# Nanobody swaps against a Hint domain-containing protein from Shimia

The surface that the nanobody covered on its target, a Hint domain-containing protein from Shimia, was made mostly of loops, with a little strand and helix. It presented arginines and lysines, exposed backbone, and a group of nonpolar side chains.

Target sequence: MSLATNEQLPLDEFPDADCAEGNEFTGVWTIPGFLGKTKVMTSFGNLPIEALRLRDPVKTRSGHFRKVAWVDQLSLDRDFTFDVPDALPVQIGRGTLGPNFPLTDVCMSPEQIILPTKHGGKPVLARDLVGRPRIIRPFPRTFTYYLFHCGQPEDVLVDGMWCQTSP

Starting nanobody: QVQLVESGGGLVQAGGSLRLSCAASRSIADFSIMGWYRQAPGKQRELVADIASDGDTKYADSVKGRFTIARDNAKNTAYLQMNSLKPEDTAVYYCNASIGDEDFEFLWGQGTQVTVSS

Predicted starting complex, target first:
């Protein structure tokens, strides 16, 4: 199944046999998110994102705790990811973005925006980190992205990384 | 701008050894990962080995037990000791580094040729 099945996008022919990631699918993956065991800092400490509930107070970069206003999840399997390989996660290895940063291996959507710790540093998409040491695209049979926001744009602390959320 | 300069490549007979060096133009204390990739003609660039700032190492399966990566922060250099070389190890070897404190900076060296004759 494809999220783009109801869209009127320009379509190429099916891809050549030598271009499996090519043009069989015309949809674009744009959804951020994290796999469920990913830790999010709250007023009560780190919680796995799969356990995050409405009204949980998450730590934000401004220093305030903001209540979760919305949660969702998207479960994907190989039938979908064969058609939409851009949906496959990015695995960011422990310590790859700085000493002890992230604290553990973290899997997220390629569309997830991460902020550098340096003030004024340029936000990056997780997919733009692929190719660095220990930053890869795993190919799981099934996986689930968990999503949330606080009703307004907030930068939240995910396993030591500042990550952007928005409605 | 930070530069990475590889050295130590060359021609060696099968079964021989080489040590590659990757010298950085500034302190590597801020580098999160330093590593080596290689690319043989007609093939994609592949990871050989990397080393994190805490000393943790990873190796490609094809080189485990034969290659050893190390970093020397005092000399701002990463090393790849290559033992028991095989003709299949023939490639251009590239040093790579990730710097975590800036805009996630990511650097490549220009490469050094390693040729293993049978």
């Amino acid at each position: 199944m494809s999220l783009a099945t109801n869209e009127q996008l320009p379509l190429d022919e099916f891809p050549d046999a030598d271009c499996a990631e090519g043009n069989e699918f015309t949809g674009v993956w744009t959804i951020p998110g994290f796999l469920g065991k990913t830790k999010v800092m709250t007023s009560f400490g780190n919680l796995p994102i799969e356990a995050l509930r409405l009204r949980d107070p998450v730590k934000t970069r401004s220093g305030h705790f903001r209540k979760v206003a919305w949660v969702d999840q998207l479960s994907l399997d190989r039938d979908f990811t064969f058609d939409v390989p851009d949906a496959l996660p990015v695995q960011i290895g422990r310590g790859t973005l700085g000493p002890n940063f992230p604290l553990t291996d973290v899997c997220m959507s390629p569309e997830q925006i991460i902020l550098p710790t340096k003030h004024g540093g340029k936000p990056v998409l997780a997919r733009d980190l692929v190719g660095r040491p220990r930053i890869i695209r795993p190919f799981p049979r099934t996986f689930t992205y968990y999503l949330f926001h606080c009703g307004q744009p907030e930068d939240v602390l995910v396993d030591g990384m500042w990550c952007q959320t928005s409605p | 701008q930070v530069q990475l300069v590889e050295s130590g490549g060359g021609l060696v007979q099968a079964g021989g050894s080489l040590r590659l060096s990757c010298a950085a133009s500034r302190s590597i204390a801020d580098f999160s990962i330093m590593g080596w990739y290689r690319q043989a003609p007609g093939k994609q660039r592949e990871l050989v080995a990397d080393i994190a700032s805490d000393g943790d190492t990873k190796y490609a399966d094809s080189v485990k037990g034969r290659f050893t990566i190390a970093r020397d922060n005092a000399k701002n250099t990463a090393y790849l000791q290559m033992n028991s070389l095989k003709p299949e190890d023939t490639a251009v070897y590239y040093c790579n580094a990730s710097i975590g404190d800036e805009d996630f900076e990511f650097l490549w060296g220009q490469g050094t040729q390693v040729t293993v004759s049978s």

All structures and outcomes here were computed, and none was tested by experiment. In each round, a script made one swap in the incumbent, the best design so far. Residues are numbered sequentially along each chain, without an antibody numbering scheme.

## Round 1: Glutamate in place of Ser32

Ser32, in the binder's CDR1 loop, lay against target Thr96 and Gly98 and hydrogen-bonded to the Thr96 backbone. With glutamate there, predicted affinity stood below that of the incumbent. The variant could not be placed reliably on the target, so no contacts were available to explain the loss. A long, charged side chain may have been hard to fit so near the target's backbone.

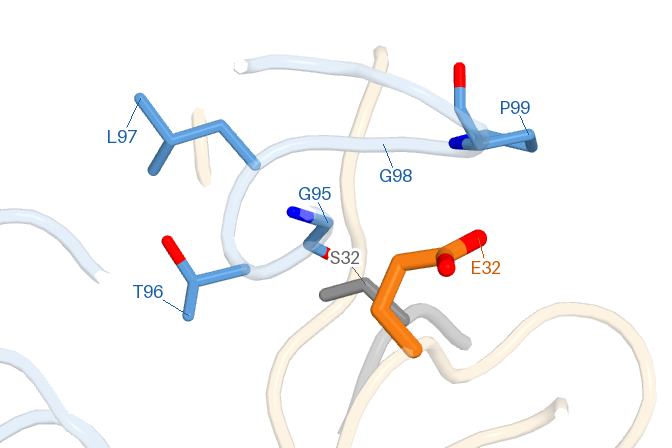
Glutamate (new side chain, orange) in place of Ser32 (old side chain, gray), with target residues Gly95 through Pro99 in blue. Here and below, any dashes link polar atoms that lie close in one sampled model; the discussion ignores those that don't recur across predictions.

## Round 2: Tyrosine in place of Phe106

In CDR3, Phe106 rested on target Arg132 and Pro133. Introducing tyrosine was predicted to leave binding intact, and the incumbent stayed. The ring kept both contacts, and a hydrogen bond formed to the backbone of target Gly131. That bond perhaps only repaid the cost of taking the hydroxyl out of water.

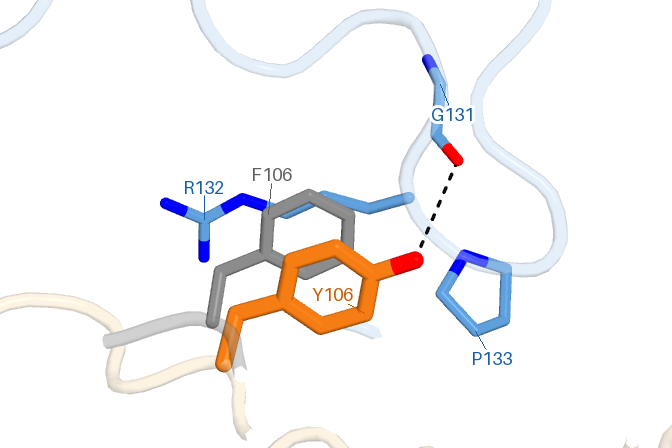
Tyrosine in place of Phe106, with target Gly131, Arg132 and Pro133.

## Round 3: Isoleucine in place of Ala52

Ala52, in CDR2, only grazed target Arg134. The model indicated that isoleucine strengthened the interface, and the swap was carried forward. Ile52 lay against target Arg94 and Gly95, probably filling space that a methyl group could not reach. Elsewhere, binder Asp56 gained a salt bridge to Arg94, and binder Ser53 and Asp103 met target Pro99 and Lys122, respectively, although binder Ile33 left target Thr96.

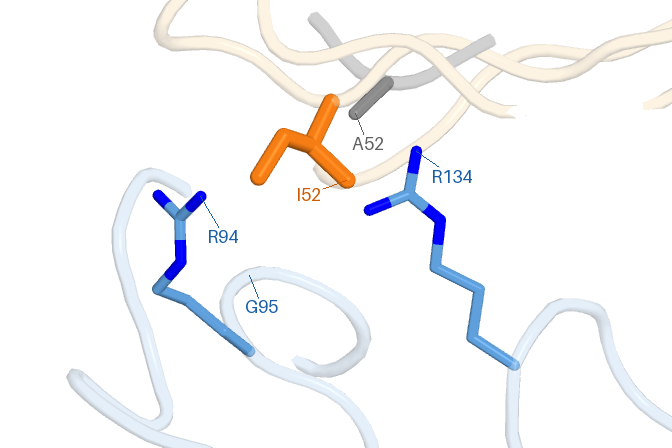
Isoleucine in place of Ala52, with target Arg94, Gly95 and Arg134.

## Round 4: Glutamate in place of Phe106

This swap put an acid where the CDR3 ring had covered target Arg132 and Pro133. Computed binding was about the same, and phenylalanine stayed. Glu106 touched Arg132 without forming a salt bridge and lost Pro133, which suggested that an aromatic ring was dispensable here.

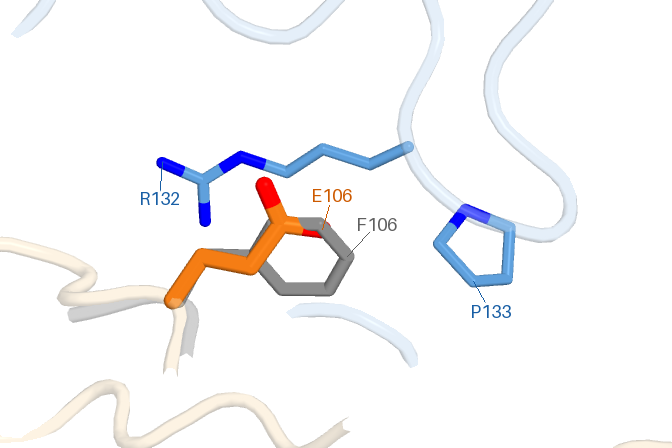
Glutamate in place of Phe106, with target Arg132 and Pro133.

## Round 5: Valine in place of Ile33

Ile33 of CDR1 sat against target Pro133 and Arg134. With the shorter valine, predicted affinity stood level with that of the incumbent, which was retained. Val33 kept Pro133 and traded Arg134 for target Thr96, while binder Asp103 left target Lys122. Either branched, nonpolar side chain seemed able to occupy the space between these target loops.

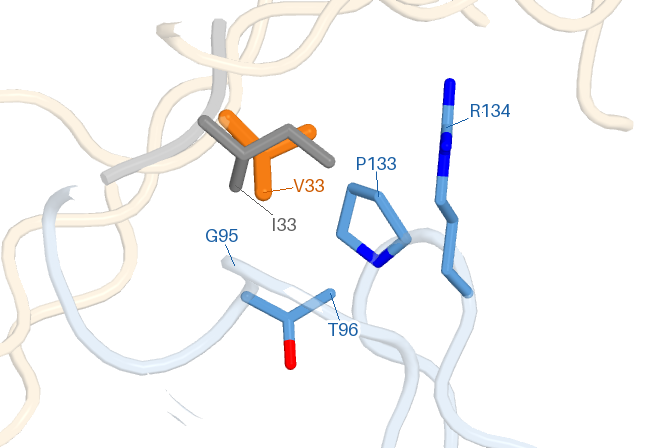
Valine in place of Ile33, with target Gly95, Thr96, Pro133 and Arg134.

## Round 6: Glutamate in place of Asp50

Asp50 of CDR2 pressed against target Arg134 and formed a salt bridge with it. Introducing glutamate was predicted to lower binding sharply, and the swap was dropped. Glu50 kept the bridge but lost the close packing. Binder Asp56 also lost its backbone hydrogen bond to Arg134, and binder Ile52 left target Arg94. Since the charge was unchanged, the extra methylene probably upset a closely fitted arrangement around Arg134.

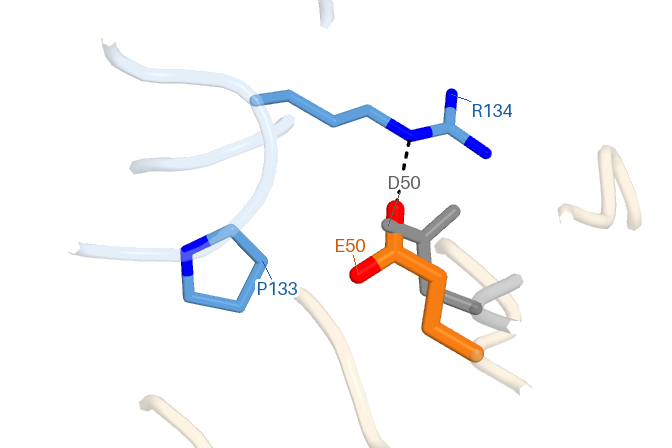
Glutamate in place of Asp50, with target Pro133 and Arg134.

## Round 7: Asparagine in place of Glu102

Glu102, in CDR3, made only glancing contact with target Pro116 and Lys118. In the model, asparagine left the interface about as strong, so the incumbent held. Asn102 brushed the same residues along with target Gly121 and Lys122, and binder Phe104 gained contact with target Phe101. So loosely engaged an acid had apparently contributed little.

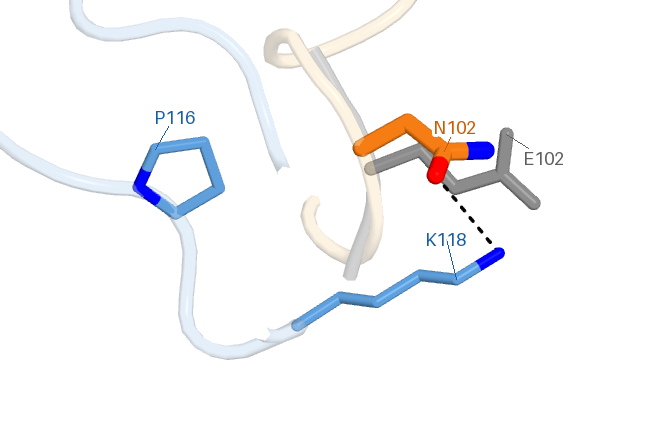
Asparagine in place of Glu102, with target Pro116 and Lys118.

## Round 8: Arginine in place of Ser53

Ser53 of CDR2 touched target Pro99 and hydrogen-bonded to target Asn100, including its backbone. Predicted binding with arginine was stronger, and this variant became the incumbent.

Arg53 itself merely skimmed Pro99, so its own contacts did not explain the gain. Binder Ile33 and Asp50 gained contact with target Thr96 and Pro133, respectively, and binder Asp101 made a backbone hydrogen bond with target Leu97, while some contacts with target Arg94 and Lys122 disappeared. The benefit may have come from this wider resettling.

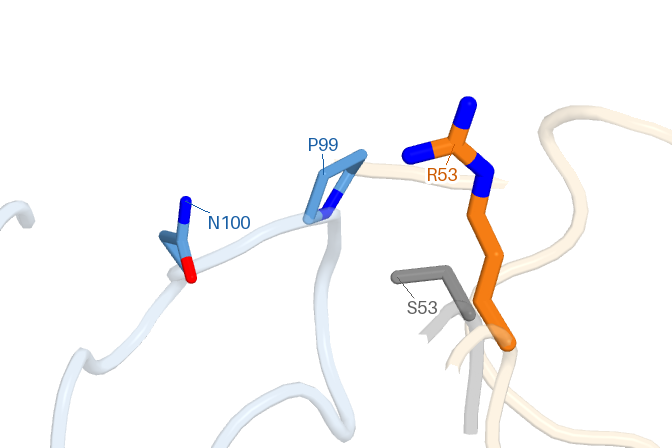
Arginine in place of Ser53, with target Pro99 and Asn100.

## Round 9: Leucine in place of Phe104

The CDR3 residue Phe104 nestled among target Leu97, Phe101, Ile114, Leu115, Pro116 and Val124, with a backbone hydrogen bond to Arg132. With leucine, predicted affinity fell far below that of the incumbent. Leu104 kept the hydrogen bond but no longer reached Phe101, Ile114 or Leu115. This hydrophobic pocket appeared to need the size and shape of the ring as well as its nonpolar character.

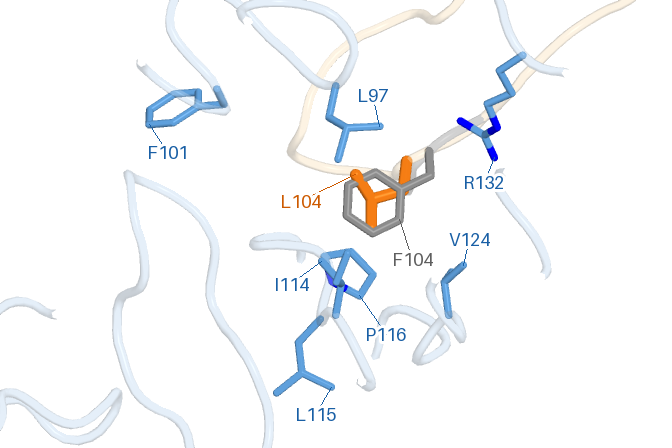
Leucine in place of Phe104, with target Leu97, Phe101, Ile114, Leu115, Pro116, Val124 and Arg132.

## Round 10: Proline in place of Lys58

Lys58 of CDR2 lay against target Arg134, bringing like charges close together. Introducing proline was predicted to lower binding greatly, and lysine stayed. Pro58 still touched Arg134, but binder Ser32 and Ile33 lost their packing against target Leu97 and Thr96, respectively. Proline restricts the backbone and lacks an amide hydrogen, and the resulting strain may have outweighed any relief of repulsion.

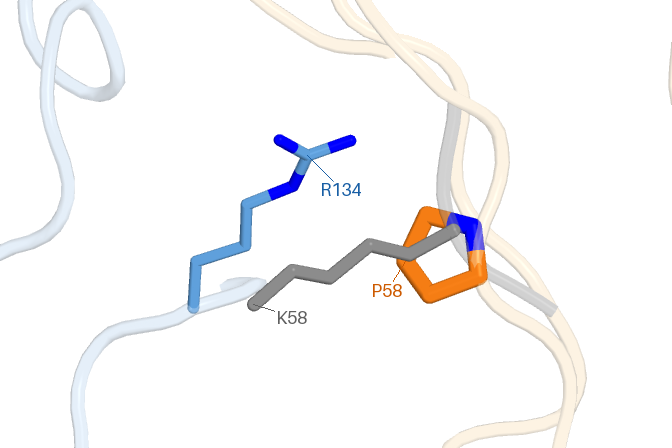
Proline in place of Lys58, with target Arg134.

## Round 11: Asparagine in place of Ser98

Ser98, early in CDR3, lightly touched target Thr96 and Arg132. The model indicated that asparagine weakened the interface, and the swap was discarded. Asn98 hydrogen-bonded to the Thr96 backbone, but binder Asp101 lost its backbone bond with target Leu97 and its contact with target Phe101. The larger side chain seemed to gain its bond at the expense of its neighbours.

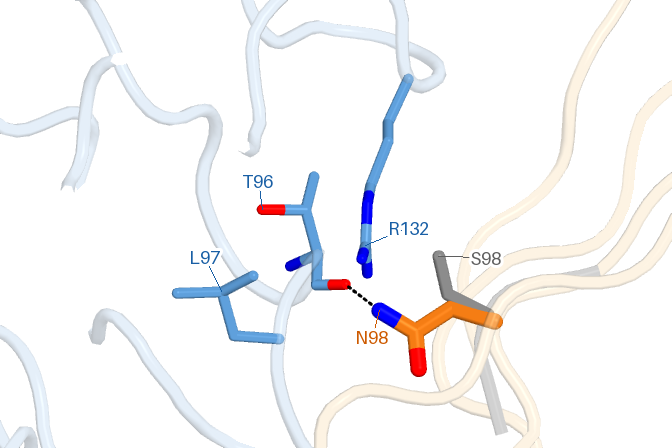
Asparagine in place of Ser98, with target Thr96, Leu97 and Arg132.

## Round 12: Glutamate in place of Asp56

Asp56 of CDR2 held target Arg134 through a salt bridge and a backbone hydrogen bond. Computed binding with glutamate was essentially the same, and aspartate was retained. Glu56 preserved both interactions and added a salt bridge to target Arg94. The cost of ordering and desolvating flexible charged groups may have cancelled the added attraction.

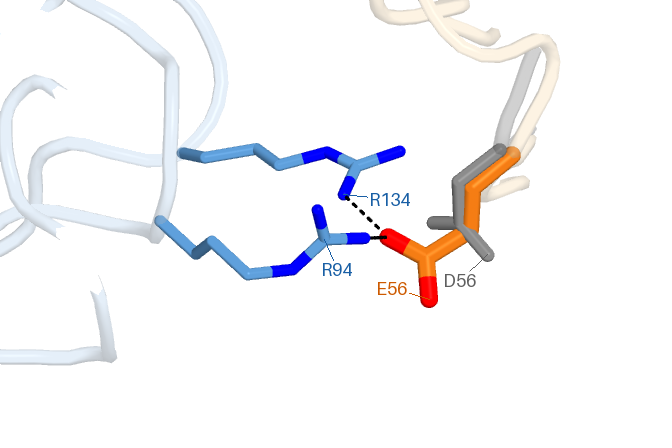
Glutamate in place of Asp56, with target Arg94 and Arg134.

## Round 13: Glycine in place of Ser32

Ser32 of CDR1 now lay along target Thr96, Leu97 and Gly98, hydrogen-bonded to the Thr96 backbone. With glycine, predicted affinity stood above that of the incumbent, and the swap was kept.

Gly32 made only faint contact, but neighbouring Ile33 formed a backbone-to-backbone hydrogen bond with Thr96. Binder Leu47 and Ile52 met target Pro133 and Arg94, respectively, though binder Asp101 let go of target Leu97 and Phe101. Removing the side chain probably let the main chains approach, consistent with the poorer result for glutamate here.

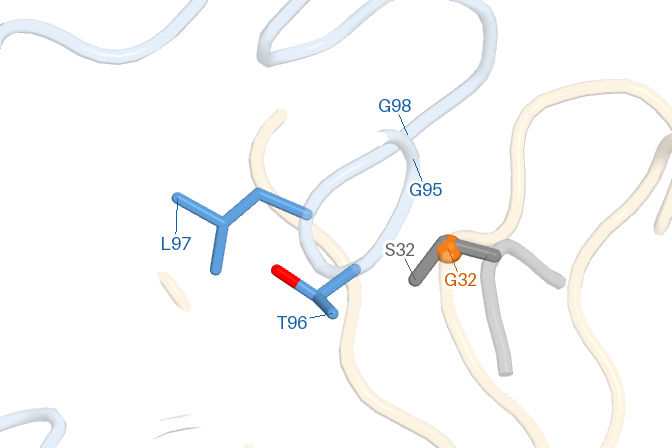
Glycine in place of Ser32, with target Gly95, Thr96, Leu97 and Gly98.

## Round 14: Threonine in place of Ile52

Ile52 of CDR2 leaned on target Arg94. Introducing threonine was predicted to lower binding, so isoleucine remained. Thr52 scarcely reached target Arg94 and Arg134, and binder Ser98 lost a hydrogen bond to target Arg132. Like the comparison with alanine, this suggested a need for nonpolar bulk, which can rest against the hydrocarbon stem of an arginine.

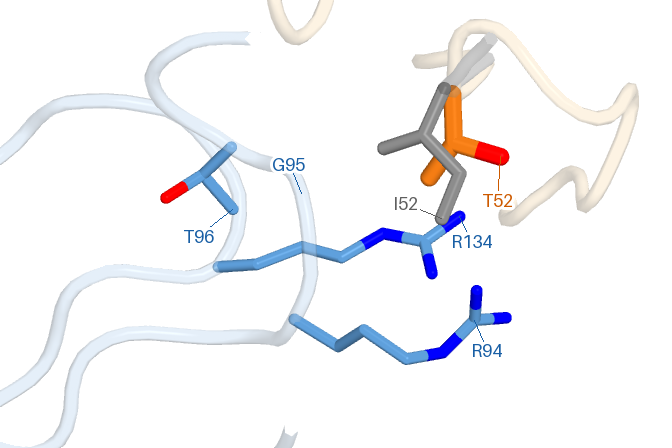
Threonine in place of Ile52, with target Arg94, Gly95, Thr96 and Arg134.

## Round 15: Tyrosine in place of Phe104

Phe104 of CDR3 occupied its hydrophobic pocket, now also touching target Pro123 and Leu129. Tyrosine weakened the modelled interface and was not adopted. Tyr104 kept most of the pocket contacts and hydrogen-bonded to the backbone of target Leu115, but lost Pro123 and Leu129. Burying the hydroxyl probably shifted the ring or cost more than the bond returned.

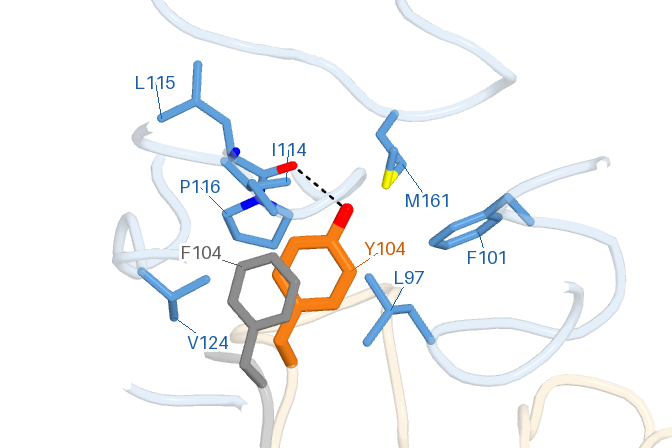
Tyrosine in place of Phe104, with target Leu97, Phe101, Ile114, Leu115, Pro116, Val124 and Met161.

## Round 16: Threonine in place of Asp101

Binder Asp101, in CDR3, engaged target Lys118 through packing, a salt bridge and a hydrogen bond between backbones. Predicted binding with threonine was about the same, and the incumbent stayed. Only the backbone bond survived, suggesting that the side-chain interactions had added little.

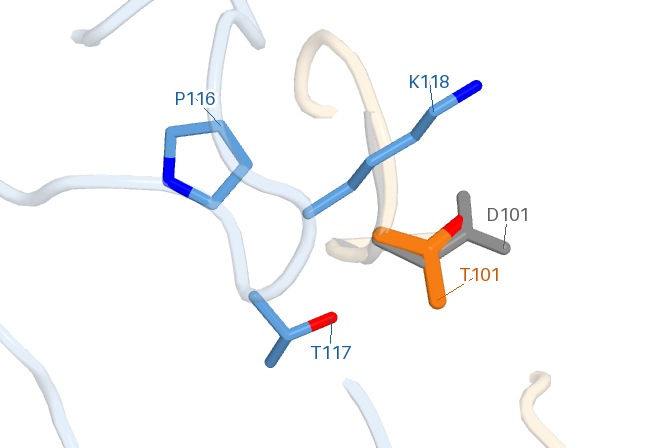
Threonine in place of Asp101, with target Pro116, Thr117 and Lys118.

## Round 17: Isoleucine in place of Asp50

Asp50 of CDR2 sat against target Pro133 and Arg134, pairing with the arginine's charge. With isoleucine, predicted affinity stood far below that of the incumbent, and the model found no dependable placement for the variant. Taken with the glutamate result, this implied that the position needed both a negative charge and a short reach.

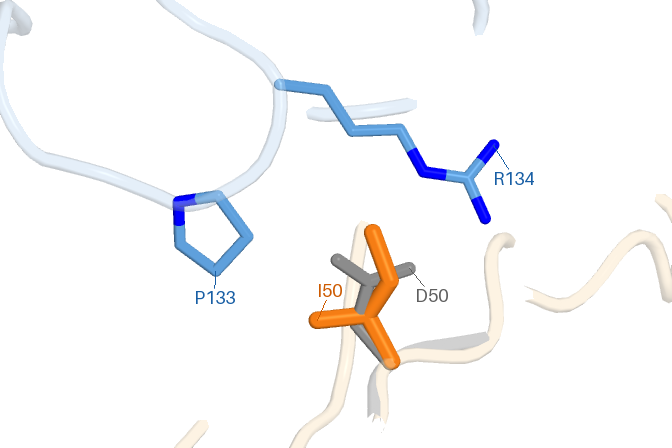
Isoleucine in place of Asp50, laid onto the earlier design's pose, with target Pro133 and Arg134.

## Round 18: Isoleucine in place of Phe31

Phe31 of CDR1 only brushed target Gly98 and Pro99. Introducing isoleucine was predicted to lower binding, and phenylalanine stayed. Ile31 touched the same residues just as lightly, so local contacts offered no explanation. Farther away, binder Leu47 and Phe104 lost target Pro133 and Pro123, respectively, while CDR3 gained hydrogen bonds. The ring may have helped to shape the binder's own loop.

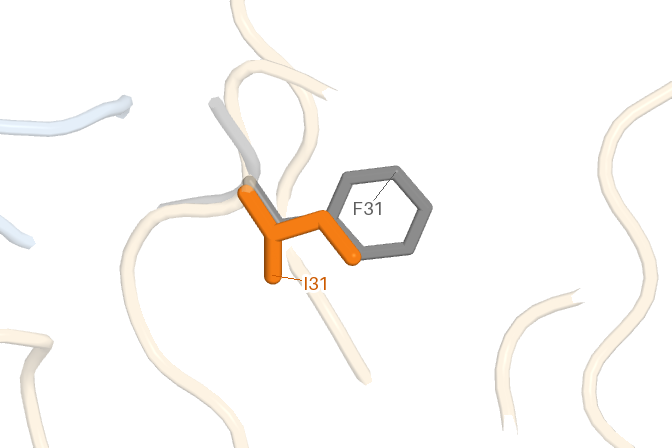
Isoleucine in place of Phe31, with no target residue near enough to be drawn.

## The resulting design

The best design carried glycine in place of Ser32, isoleucine in place of Ala52 and arginine in place of Ser53. Its interface was modelled with confidence, and its predicted binding was far better than that of the starting nanobody.

Final sequence: QVQLVESGGGLVQAGGSLRLSCAASRSIADFGIMGWYRQAPGKQRELVADIIRDGDTKYADSVKGRFTIARDNAKNTAYLQMNSLKPEDTAVYYCNASIGDEDFEFLWGQGTQVTVSS

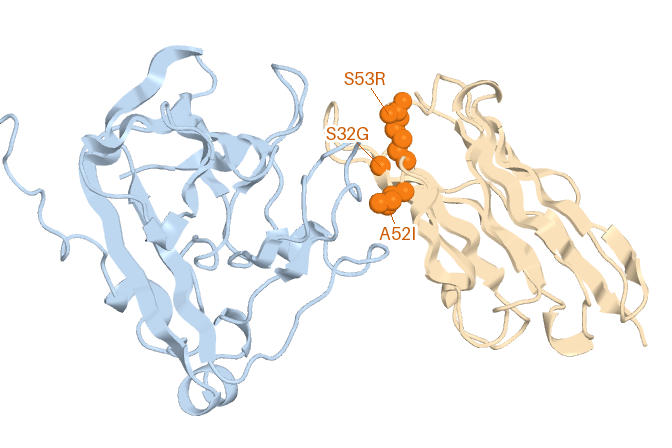
The whole final complex, with the target pale blue, the binder pale orange and the side chains that differ from the start as orange spheres.

## What this target wanted from a binder

The predictions favored an interface anchored by binder Phe104 and Asp50. Phenylalanine suited the target's hydrophobic pocket better than tyrosine and far better than leucine. Position 50 called for a short acid against target Arg134, supported by either aspartate or glutamate at binder position 56.

Around these anchors, the predictions favored glycine at binder position 32, close to the target's backbone, and a bulky nonpolar residue at 52, against target Arg94. They also preferred arginine at 53 and phenylalanine at 31, for less evident reasons. Binder positions 33, 101, 102 and 106 tolerated the swaps tried.

The binder changes to avoid were lengthening or removing the acid at 50, replacing the ring at 104, enlarging the side chain at 32 or 98, shrinking it at 52, and putting proline at 58. An added hydrogen bond or salt bridge was no guarantee of better predicted binding, and close fit appeared to matter more.